Engineer: The target is an NADPH-dependent oxidoreductase, or possibly one domain of it: MNDLFQIMVSILKPTIEIYPFEALIMDSYVLVLAASSGKNLDLAHRFSESFTEKGMETQIVDLTTLHWPVYTSELDGDPEREPDTATLSDLILNSEALVICAPEYNGVMPPALNNTIAWLSVQSDDFRRLFNNRTVLLATHSGGGGAHCLMAMRHQFSFLGSNVIGRTMNLNKSKPFSQEKMDDLVGRVLE

The starting minibinder is: MSLRTQVLIDKARKNLDIIDKAPSPDSPEAKEAQLRVKRISVYVDLTKDIFTSDDLDALYEVLAS

Structure prediction before any mutation:
């Protein structure tokens, strides 16, 4: 009886601990958020390549795949209808920095980004919890000029207490991709 | 596919690539990556109920490679 119990405990004493999801993602990484699945997702992958070449892991999230309902106060606190924000919240909290790749829609950020922030900001009494004192790099690949989207995003993240890097990546028909500028921006995040 | 599934697949693929590119399966980097893949596999096995059938298929396809 005692010998069998000691054998069972020995067999059940694993060499590998059972890890919660948060512990599986605890490696050092930059989180790259794409707010559209086209050119700005491509831009997110370009950022990821540059970070990786400099020894920094990344995680890319395409916000258009979340399918969160439009935030309203009616939905807030309704367990049947509110989205599960926990995975993205954990990814933000554990990241070294954020990179935002978003198109300009009607002179501002796209609904995918704005709605995601709205849902994240209401998950606790501290609406800045995920963004306060967090380094944020802003980027856009837009059909228009992109400047208005970058200004709107700078306001939003600064309001949330982020350390928004002053220089941005602004790609449009008149401003083609520059690897030198990409590497400079990535270097500023890693400083 | 859920965001949780996407993240687990991405982490698993990164570590499998480390194993594939390592000088040998006994190298320190390969052993560490093998351990990380095993932790993901154990997590998926213990939490099957939170995944859709399609997401589990995608996870096991990566983890079995």
């Amino acid at each position: 009886m005692n010998d069998l119990f000691q054998i069972m405990v020995s067999i059940l004493k694993p060499t590998i601990e059972i890890y919660p999801f948060e512990a599986l993602i605890m490696d050092s990484y930059v989180l790259v958020l794409a707010a559209s699945s086209g050119k700005n997702l491509d831009l997110a992958h370009r950022f990821s390549e540059s970070f990786t070449e400099k020894g920094m892991e990344t995680q890319i999230v395409d916000l258009t795949t979340l399918h969160w309902p439009v935030y309203t106060s009616e939905l807030d606190g309704d367990p049947e209808r509110e989205p599960d924000t926990a995975t993205l919240s954990d990814l933000i909290l554990n990241s070294e920095a954020l990179v935002i790749c978003a198109p300009e829609y009607n002179g501002v950020m796209p609904p995918a980004l704005n709605n995601t922030i709205a849902w994240l900001s209401v998950q606790s009494d501290d609406f800045r919890r995920l963004f306060n004192n967090r380094t944020v790099l802003l980027a856009t690949h837009s059909g228009g000029g992109g400047a208005h989207c970058l200004m709107a995003m700078r306001h939003q993240f600064s309001f949330l207490g982020s350390n928004v890097i002053g220089r941005t990546m602004n790609l449009n028909k008149s401003k083609p991709f520059s690897q030198e500028k990409m590497d400079d921006l990535v270097g500023r995040v890693l400083e | 596919m859920s965001l949780r599934t996407q993240v687990l697949i991405d982490k698993a693929r990164k570590n499998l690539d480390i194993i594939d590119k390592a000088p040998s399966p006994d190298s320190p980097e390969a052993k560490e990556a093998q351990l990380r893949v095993k932790r993901i596999s154990v997590y998926v096995d213990l939490t099957k109920d939170i995944f859709t059938s399609d997401d589990l298929d995608a996870l096991y396809e990566v983890l079995a490679s």

All structures and binding effects here are computed estimates, with no experiment behind them.

For the first round, tell me what the binder edit Lys14→Met does to predicted affinity.

Analyst: Leaves it about unchanged, so the starting design remains the parent. Lys14, on the binder's first helix, forms a salt bridge with target Glu57 and a hydrogen bond to the backbone of target Thr58. Methionine loses both but still rests against Glu57, while binder Val42 picks up target Ile16. Those polar bonds seem dispensable here.

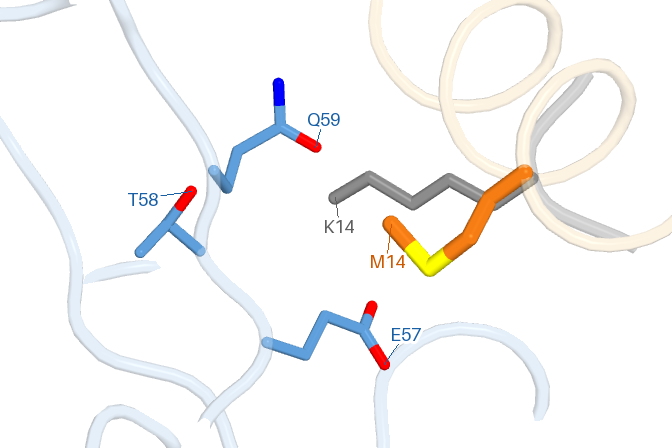
Lys14→Met near target Glu57, Thr58 and Gln59, with the old side chain gray, the new one orange and the target blue. Dashes in these pictures mark polar contacts in a single prediction; the discussion ignores those that don't recur across predictions.

Engineer: Is Gln6→Tyr with Lys14→Leu expected to enhance or reduce affinity?

Analyst: Expected to reduce it sharply. Neither new side chain is placed reliably. The pair removes Lys14's polar bonds and Gln6's hydrogen bond to the backbone of target Ile60. Losing both holds on that strand may be too much.

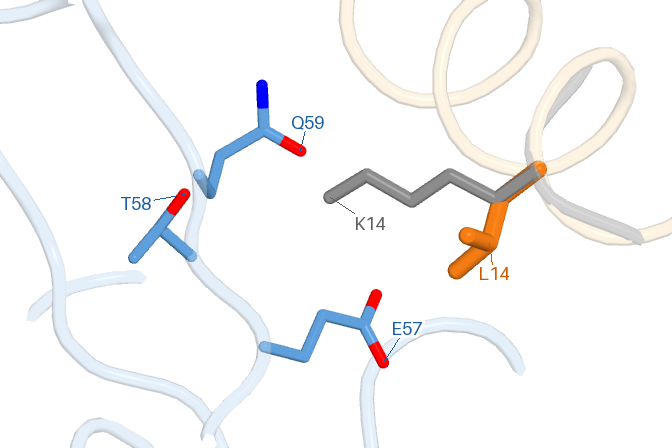
Lys14→Leu, overlaid on the parent's pose, near target Glu57, Thr58 and Gln59.

Engineer: Would Ile40→Trp with Tyr43→Phe be a gain or a loss for binding?

Analyst: A large predicted loss, with no dependable binding pose. On the binder's second helix, Ile40 grazes target Leu24, and Tyr43 lies against target Pro20, Phe21 and Leu24. Tryptophan might crowd this patch, but the edits can't be judged separately.

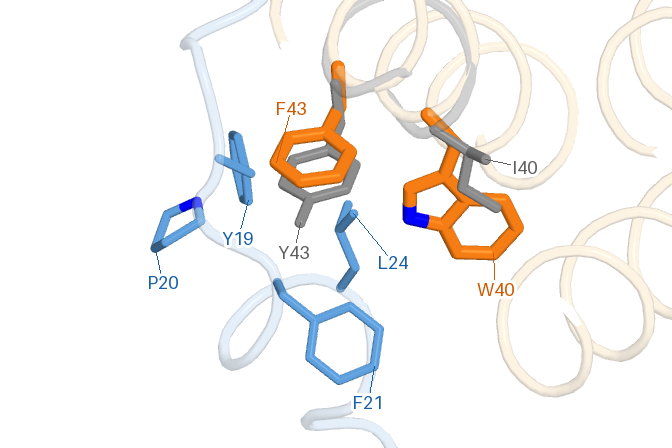
Ile40→Trp and Tyr43→Phe, overlaid on the parent's pose, near target Tyr19, Pro20, Phe21 and Leu24.

Engineer: Gain, loss or no change from Asp10→Ala?

Analyst: A predicted loss. Asp10 hydrogen-bonds to target Gln59, which alanine's methyl group cannot do, and the variant's placement becomes uncertain. That bond probably helps align the first helix.

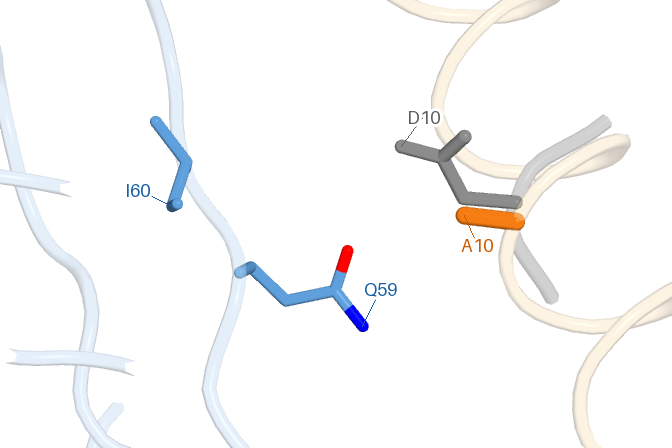
Asp10→Ala beside target Gln59 and Ile60.

Engineer: Would the Tyr43→Val variant outcompete the parent for the target?

Analyst: Plausibly it would, by the prediction, and it becomes the parent. Valine keeps target Phe21, trades Pro20 and Leu24 for Ile25, and the binder shifts. Binder Arg4 and Lys11 gain salt bridges to target Glu22 and Asp27, respectively, and binder Leu8 reaches target Ile25. Some contacts go, including Lys14's salt bridge. The smaller side chain seems to allow a better seating.

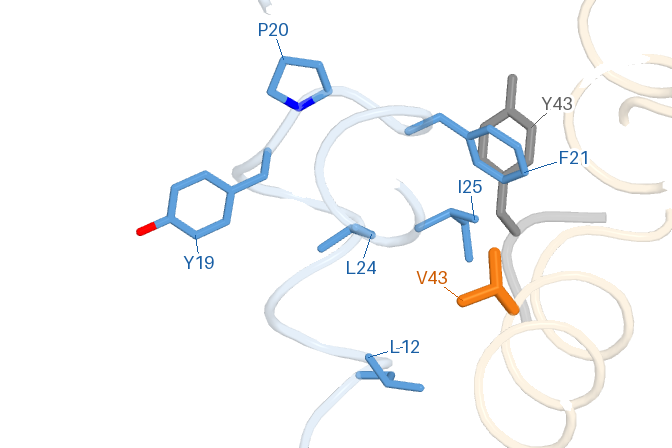
Tyr43→Val among target Leu12, Tyr19, Pro20, Phe21, Leu24 and Ile25.

Engineer: Tell me what Arg4→Leu with Arg39→Lys does to affinity.

Analyst: Lowers it greatly in the prediction, leaving the pose unresolved. Arg4 lies on target Phe21, pairs with Glu22 and hydrogen-bonds to Thr87; leucine can offer only the nonpolar part. Arg39 touches target Leu12 and bonds to the Leu24 backbone, so both helices are altered at contact points.

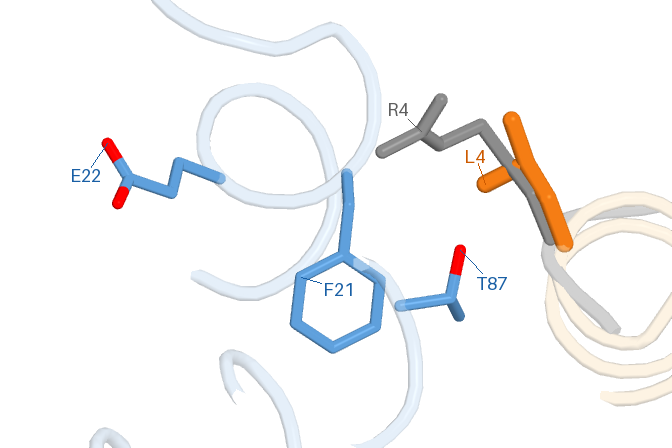
Arg4→Leu near target Phe21, Glu22 and Thr87.

Engineer: Is Arg4→Leu alone expected to be affinity-enhancing or affinity-reducing?

Analyst: Expected to be reducing, though less than the pair. Leucine settles against target Pro20, Leu24 and Thr87 in a shifted pose. Arg4's polar bonds vanish, as does binder Lys11's salt bridge to target Asp27. The new nonpolar contacts apparently don't repay those losses.

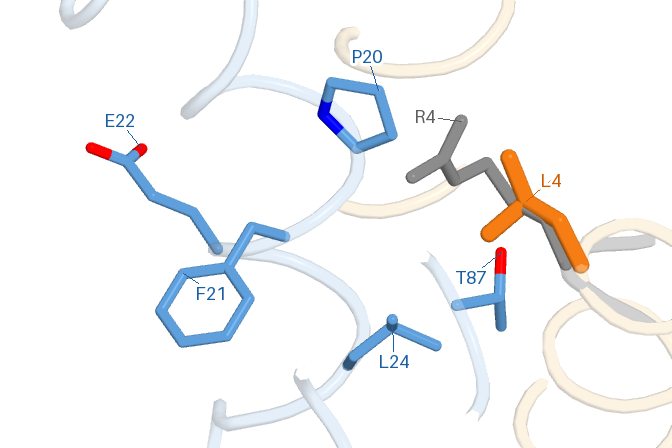
Arg4→Leu among target Pro20, Phe21, Glu22, Leu24 and Thr87.

Engineer: Would Arg39→Lys with Thr47→Asn be a gain or a loss?

Analyst: A loss, as modelled. Lys39 holds no lasting contact, and the more polar Asn47 leaves threonine's nonpolar partners, target Ile16 and Phe21, for Glu17. The binder moves, and its Arg4 loses its bonds to target Glu22 and Thr87. Either edit could be responsible.

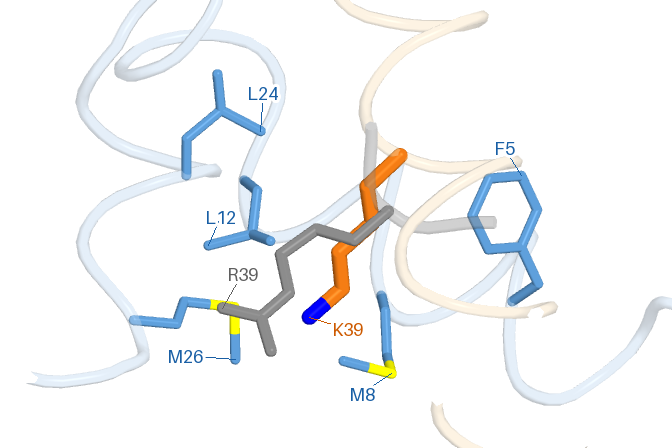
Arg39→Lys near target Phe5, Met8, Leu12, Leu24 and Met26.

Engineer: Gain, loss or no change from Lys11→Phe with Arg36→Leu?

Analyst: A large computed loss, and no clear pose emerges. Lys11 bridges to target Asp27 and Glu57, and Arg36 also pairs with Asp27. Both replacements are hydrophobic, which probably leaves this acidic patch short of partners.

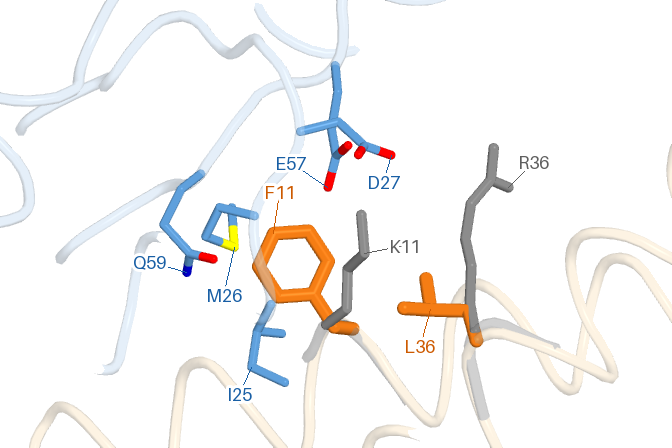
Lys11→Phe and Arg36→Leu, overlaid on the parent's pose, near target Ile25, Met26, Asp27, Glu57 and Gln59.

Engineer: Would a variant with Asp10→Ala and Leu35→Ile outcompete the parent?

Analyst: No, it is predicted to lose badly, without settling into a trustworthy pose. The hydrogen bond to target Gln59 is removed again. Leu35 touches target Leu4, and isoleucine, branching nearer the backbone, may suit that helical site less, though its share is unknown.

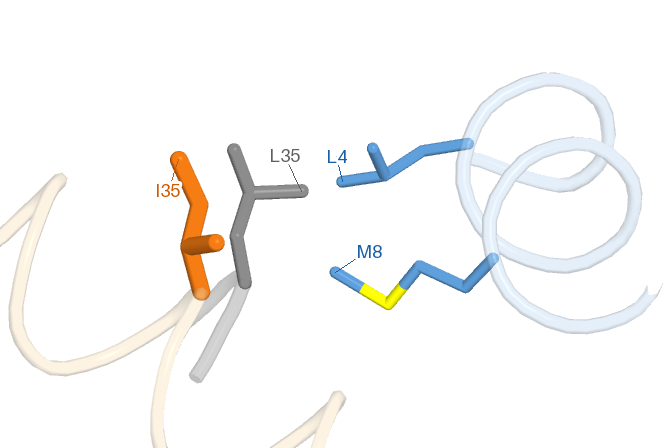
Leu35→Ile beside target Leu4 and Met8.

Engineer: Tell me what Arg4→Glu with Thr47→Gly does to affinity.

Analyst: Lowers the estimate steeply, and the binder's position becomes unclear. Glutamate puts a negative charge where arginine pairs with target Glu22, inviting repulsion. Glycine removes the side chain touching target Ile16 and Phe21, and may loosen the helix.

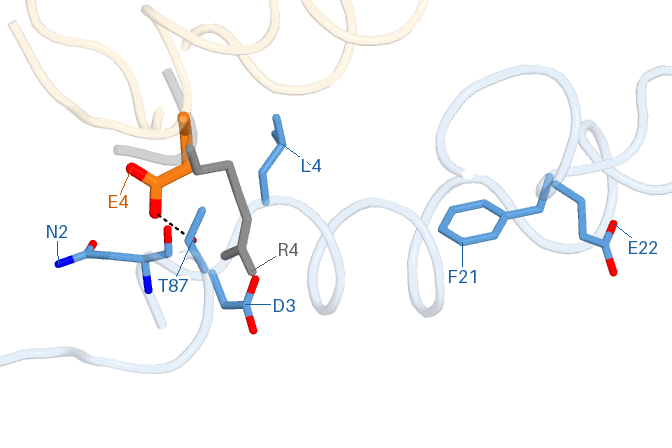
Arg4→Glu with target Asn2, Asp3, Leu4, Phe21, Glu22 and Thr87.

Engineer: Is Lys14→Leu with Leu46→Lys expected to enhance or reduce affinity?

Analyst: Expected to reduce it heavily, with no reliable fit. Position 14 loses its bond to the target's Thr58 backbone. Leu46 nestles against target Leu12, Lys13 and Ile16, where lysine would bring charge to a largely nonpolar spot beside another positive charge. That is a plausible cause, but it isn't isolated.

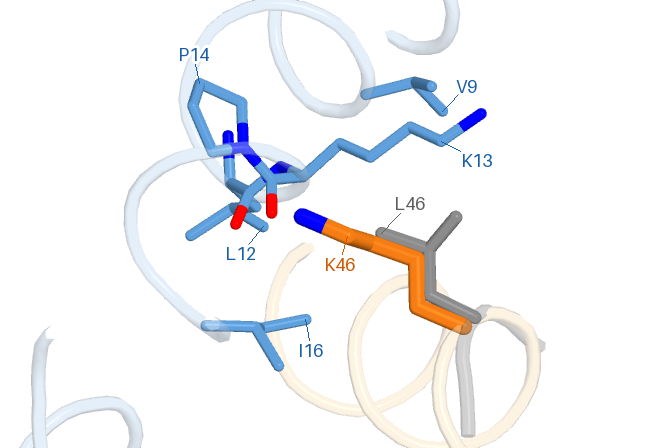
Leu46→Lys, overlaid on the parent's pose, near target Val9, Leu12, Lys13, Pro14 and Ile16.

Engineer: Would Leu8→Ala with Arg36→Leu be a gain or a loss?

Analyst: A predicted gain, and both edits carry forward. Ala8 keeps target Phe21 but releases Ile25, while binder Val43 and Val44 gain target Leu24 and Phe21, respectively. Leu36 only brushes target Asp27, and the salt bridges to it from positions 36 and 11 disappear. Trimming position 8 may let the second helix pack closer, though neither edit can take the credit alone.

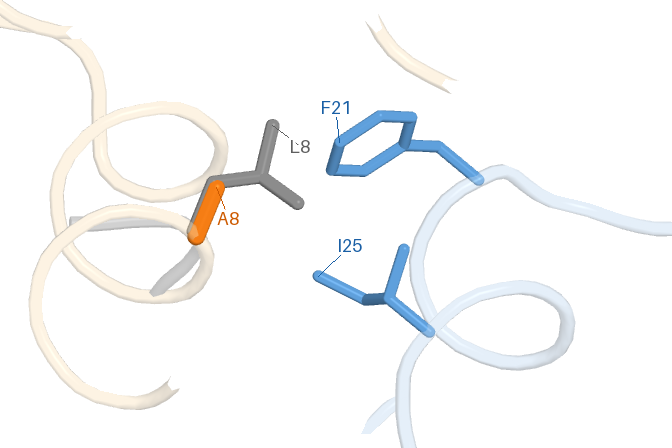
Leu8→Ala beside target Phe21 and Ile25.

Engineer: Gain, loss or no change from Arg39→Lys with Val42→Tyr?

Analyst: A large modelled loss, with the pose in doubt. Val42 sits among target Phe5, Met8, Val9 and Leu12, where a tyrosine ring may not fit. Lysine also alters the side chain bonding to the target's Leu24 backbone, so crowding is only an inference.

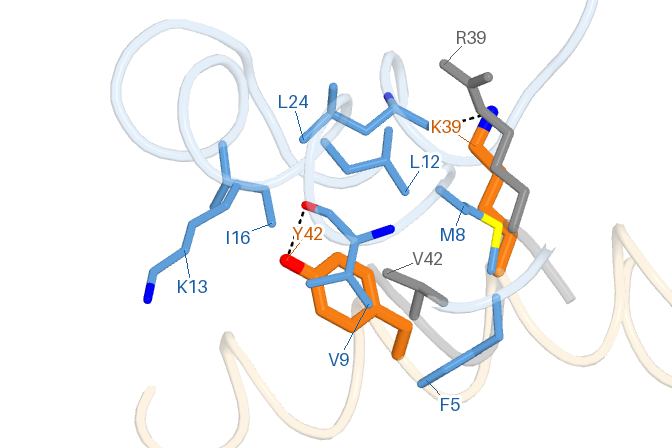
Val42→Tyr and Arg39→Lys near target Phe5, Met8, Val9, Leu12, Lys13, Ile16 and Leu24.

Engineer: Would the Lys11→Leu variant outcompete the parent?

Analyst: No, it is expected to fall far behind, and its placement is uncertain. Lys11 lies along target Met26 and Glu57 and forms a salt bridge with the latter. Leucine is shorter and uncharged, so this single edit suggests that lysine's reach and charge matter.

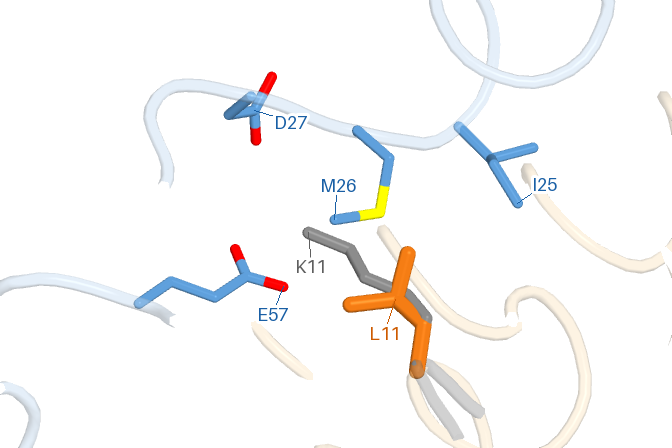
Lys11→Leu, overlaid on the parent's pose, near target Ile25, Met26, Asp27 and Glu57.

Engineer: Tell me what Leu35→Tyr with Leu36→Arg does to affinity.

Analyst: Raises it in the model, making this the parent. Tyr35 keeps leucine's contact with target Met8 but gives up Leu4. The restored Arg36 pairs with target Asp27, and binder Lys11 regains its own bridge there. Better charge matching is a reasonable explanation, although tyrosine may contribute too.

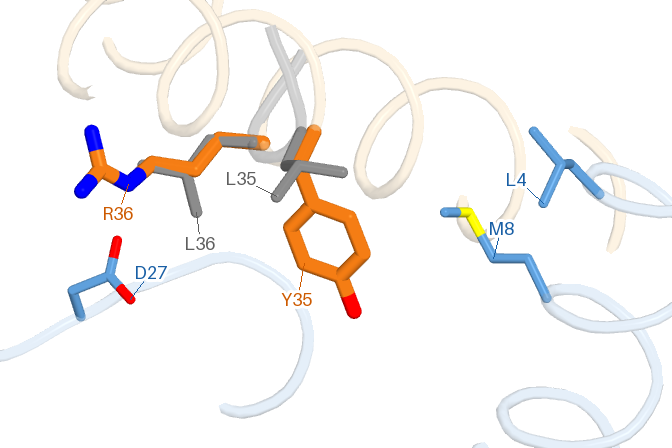
Leu35→Tyr and Leu36→Arg with target Leu4, Met8 and Asp27.

Engineer: Is Arg39→Lys alone expected to be affinity-enhancing or affinity-reducing?

Analyst: Expected to be neither, so the parent stays. Arg39 now only skims target Met8, Leu12 and Leu24. Lysine rests on Leu12 and hydrogen-bonds to the Leu24 backbone, without evident benefit. That casts suspicion on its companion edits in earlier rounds, though those parents differ.

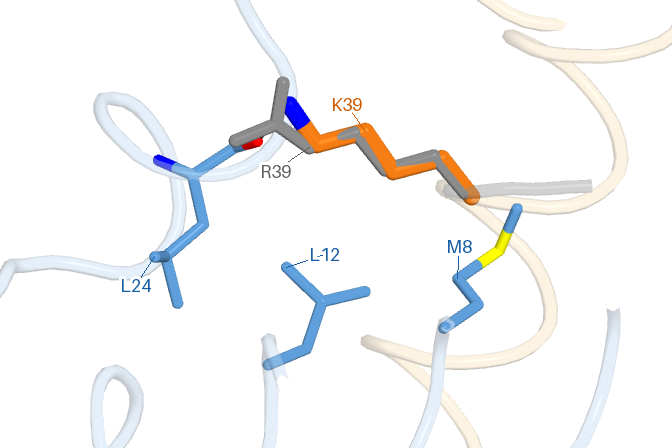
Arg39→Lys beside target Met8, Leu12 and Leu24.

Engineer: Would Arg4→Leu with Lys11→Leu be a gain or a loss?

Analyst: A large predicted loss. Both leucines contact target Leu24, and binder Leu4 keeps target Phe21, but the salt bridges these positions make to target Glu22, Asp27 and Glu57 are gone. The pose shifts, pulling binder Ile40 off target Ile25 and binder Val42 off target Leu12. The charges probably help hold the nonpolar surfaces in register.

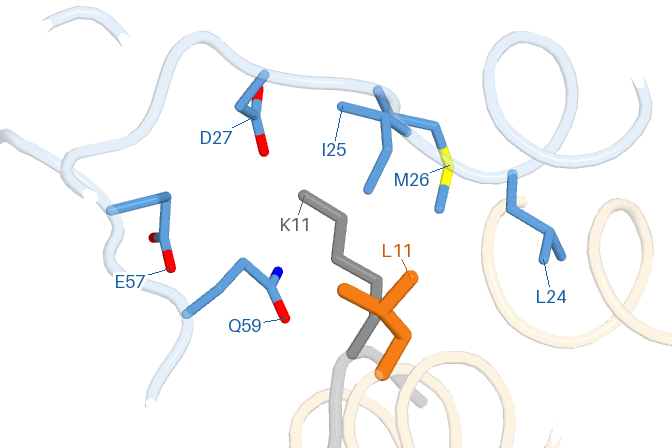
Lys11→Leu near target Leu24, Ile25, Met26, Asp27, Glu57 and Gln59.

Engineer: Which design comes out best overall?

Analyst: The one carrying Leu8→Ala, Leu35→Tyr and Tyr43→Val, with Arg36 restored. It is predicted to bind far better than the start, through a confidently modelled interface. Its sequence is: MSLRTQVAIDKARKNLDIIDKAPSPDSPEAKEAQYRVKRISVVVDLTKDIFTSDDLDALYEVLAS

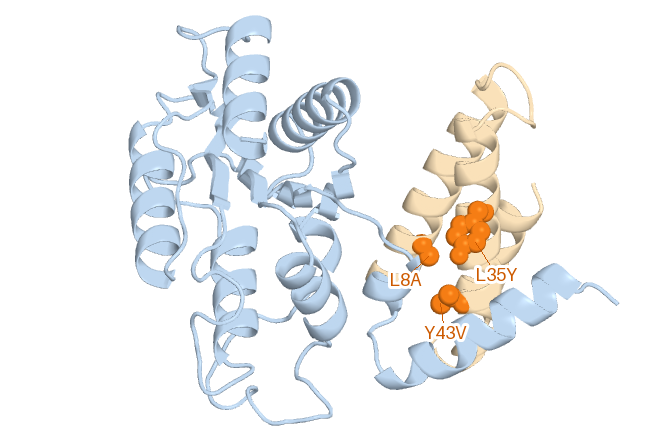
The whole final complex, with the target pale blue, the binder pale orange and side chains that differ from the start as orange spheres.

Engineer: What does this target want from a binder?

Analyst: The predictions favor a compact nonpolar core held in place by polar contacts. Binder Ala8, Val43, Val44, Ile50 and Phe51 gather around target Phe21, with valine preferred to tyrosine at 43. Binder Val42 and Leu46 cover the surface around target Leu12, while binder Leu3 and Val7 meet target Leu91.

Around that core, they favor Arg4 facing target Glu22, Lys11 reaching target Asp27 and Glu57, and a hydrogen-bonding Asp10 at target Gln59. Arg36 near target Asp27 looks useful, though not essential. Position 14 tolerates methionine, and position 39 lysine, each in the parent tried.

The clearest things to avoid are leucine at 4 or 11 and alanine at 10. On the weaker evidence of paired edits, the predictions also discourage large rings at 40 or 42, positive charge at 46, negative charge at 4, and asparagine or glycine at 47.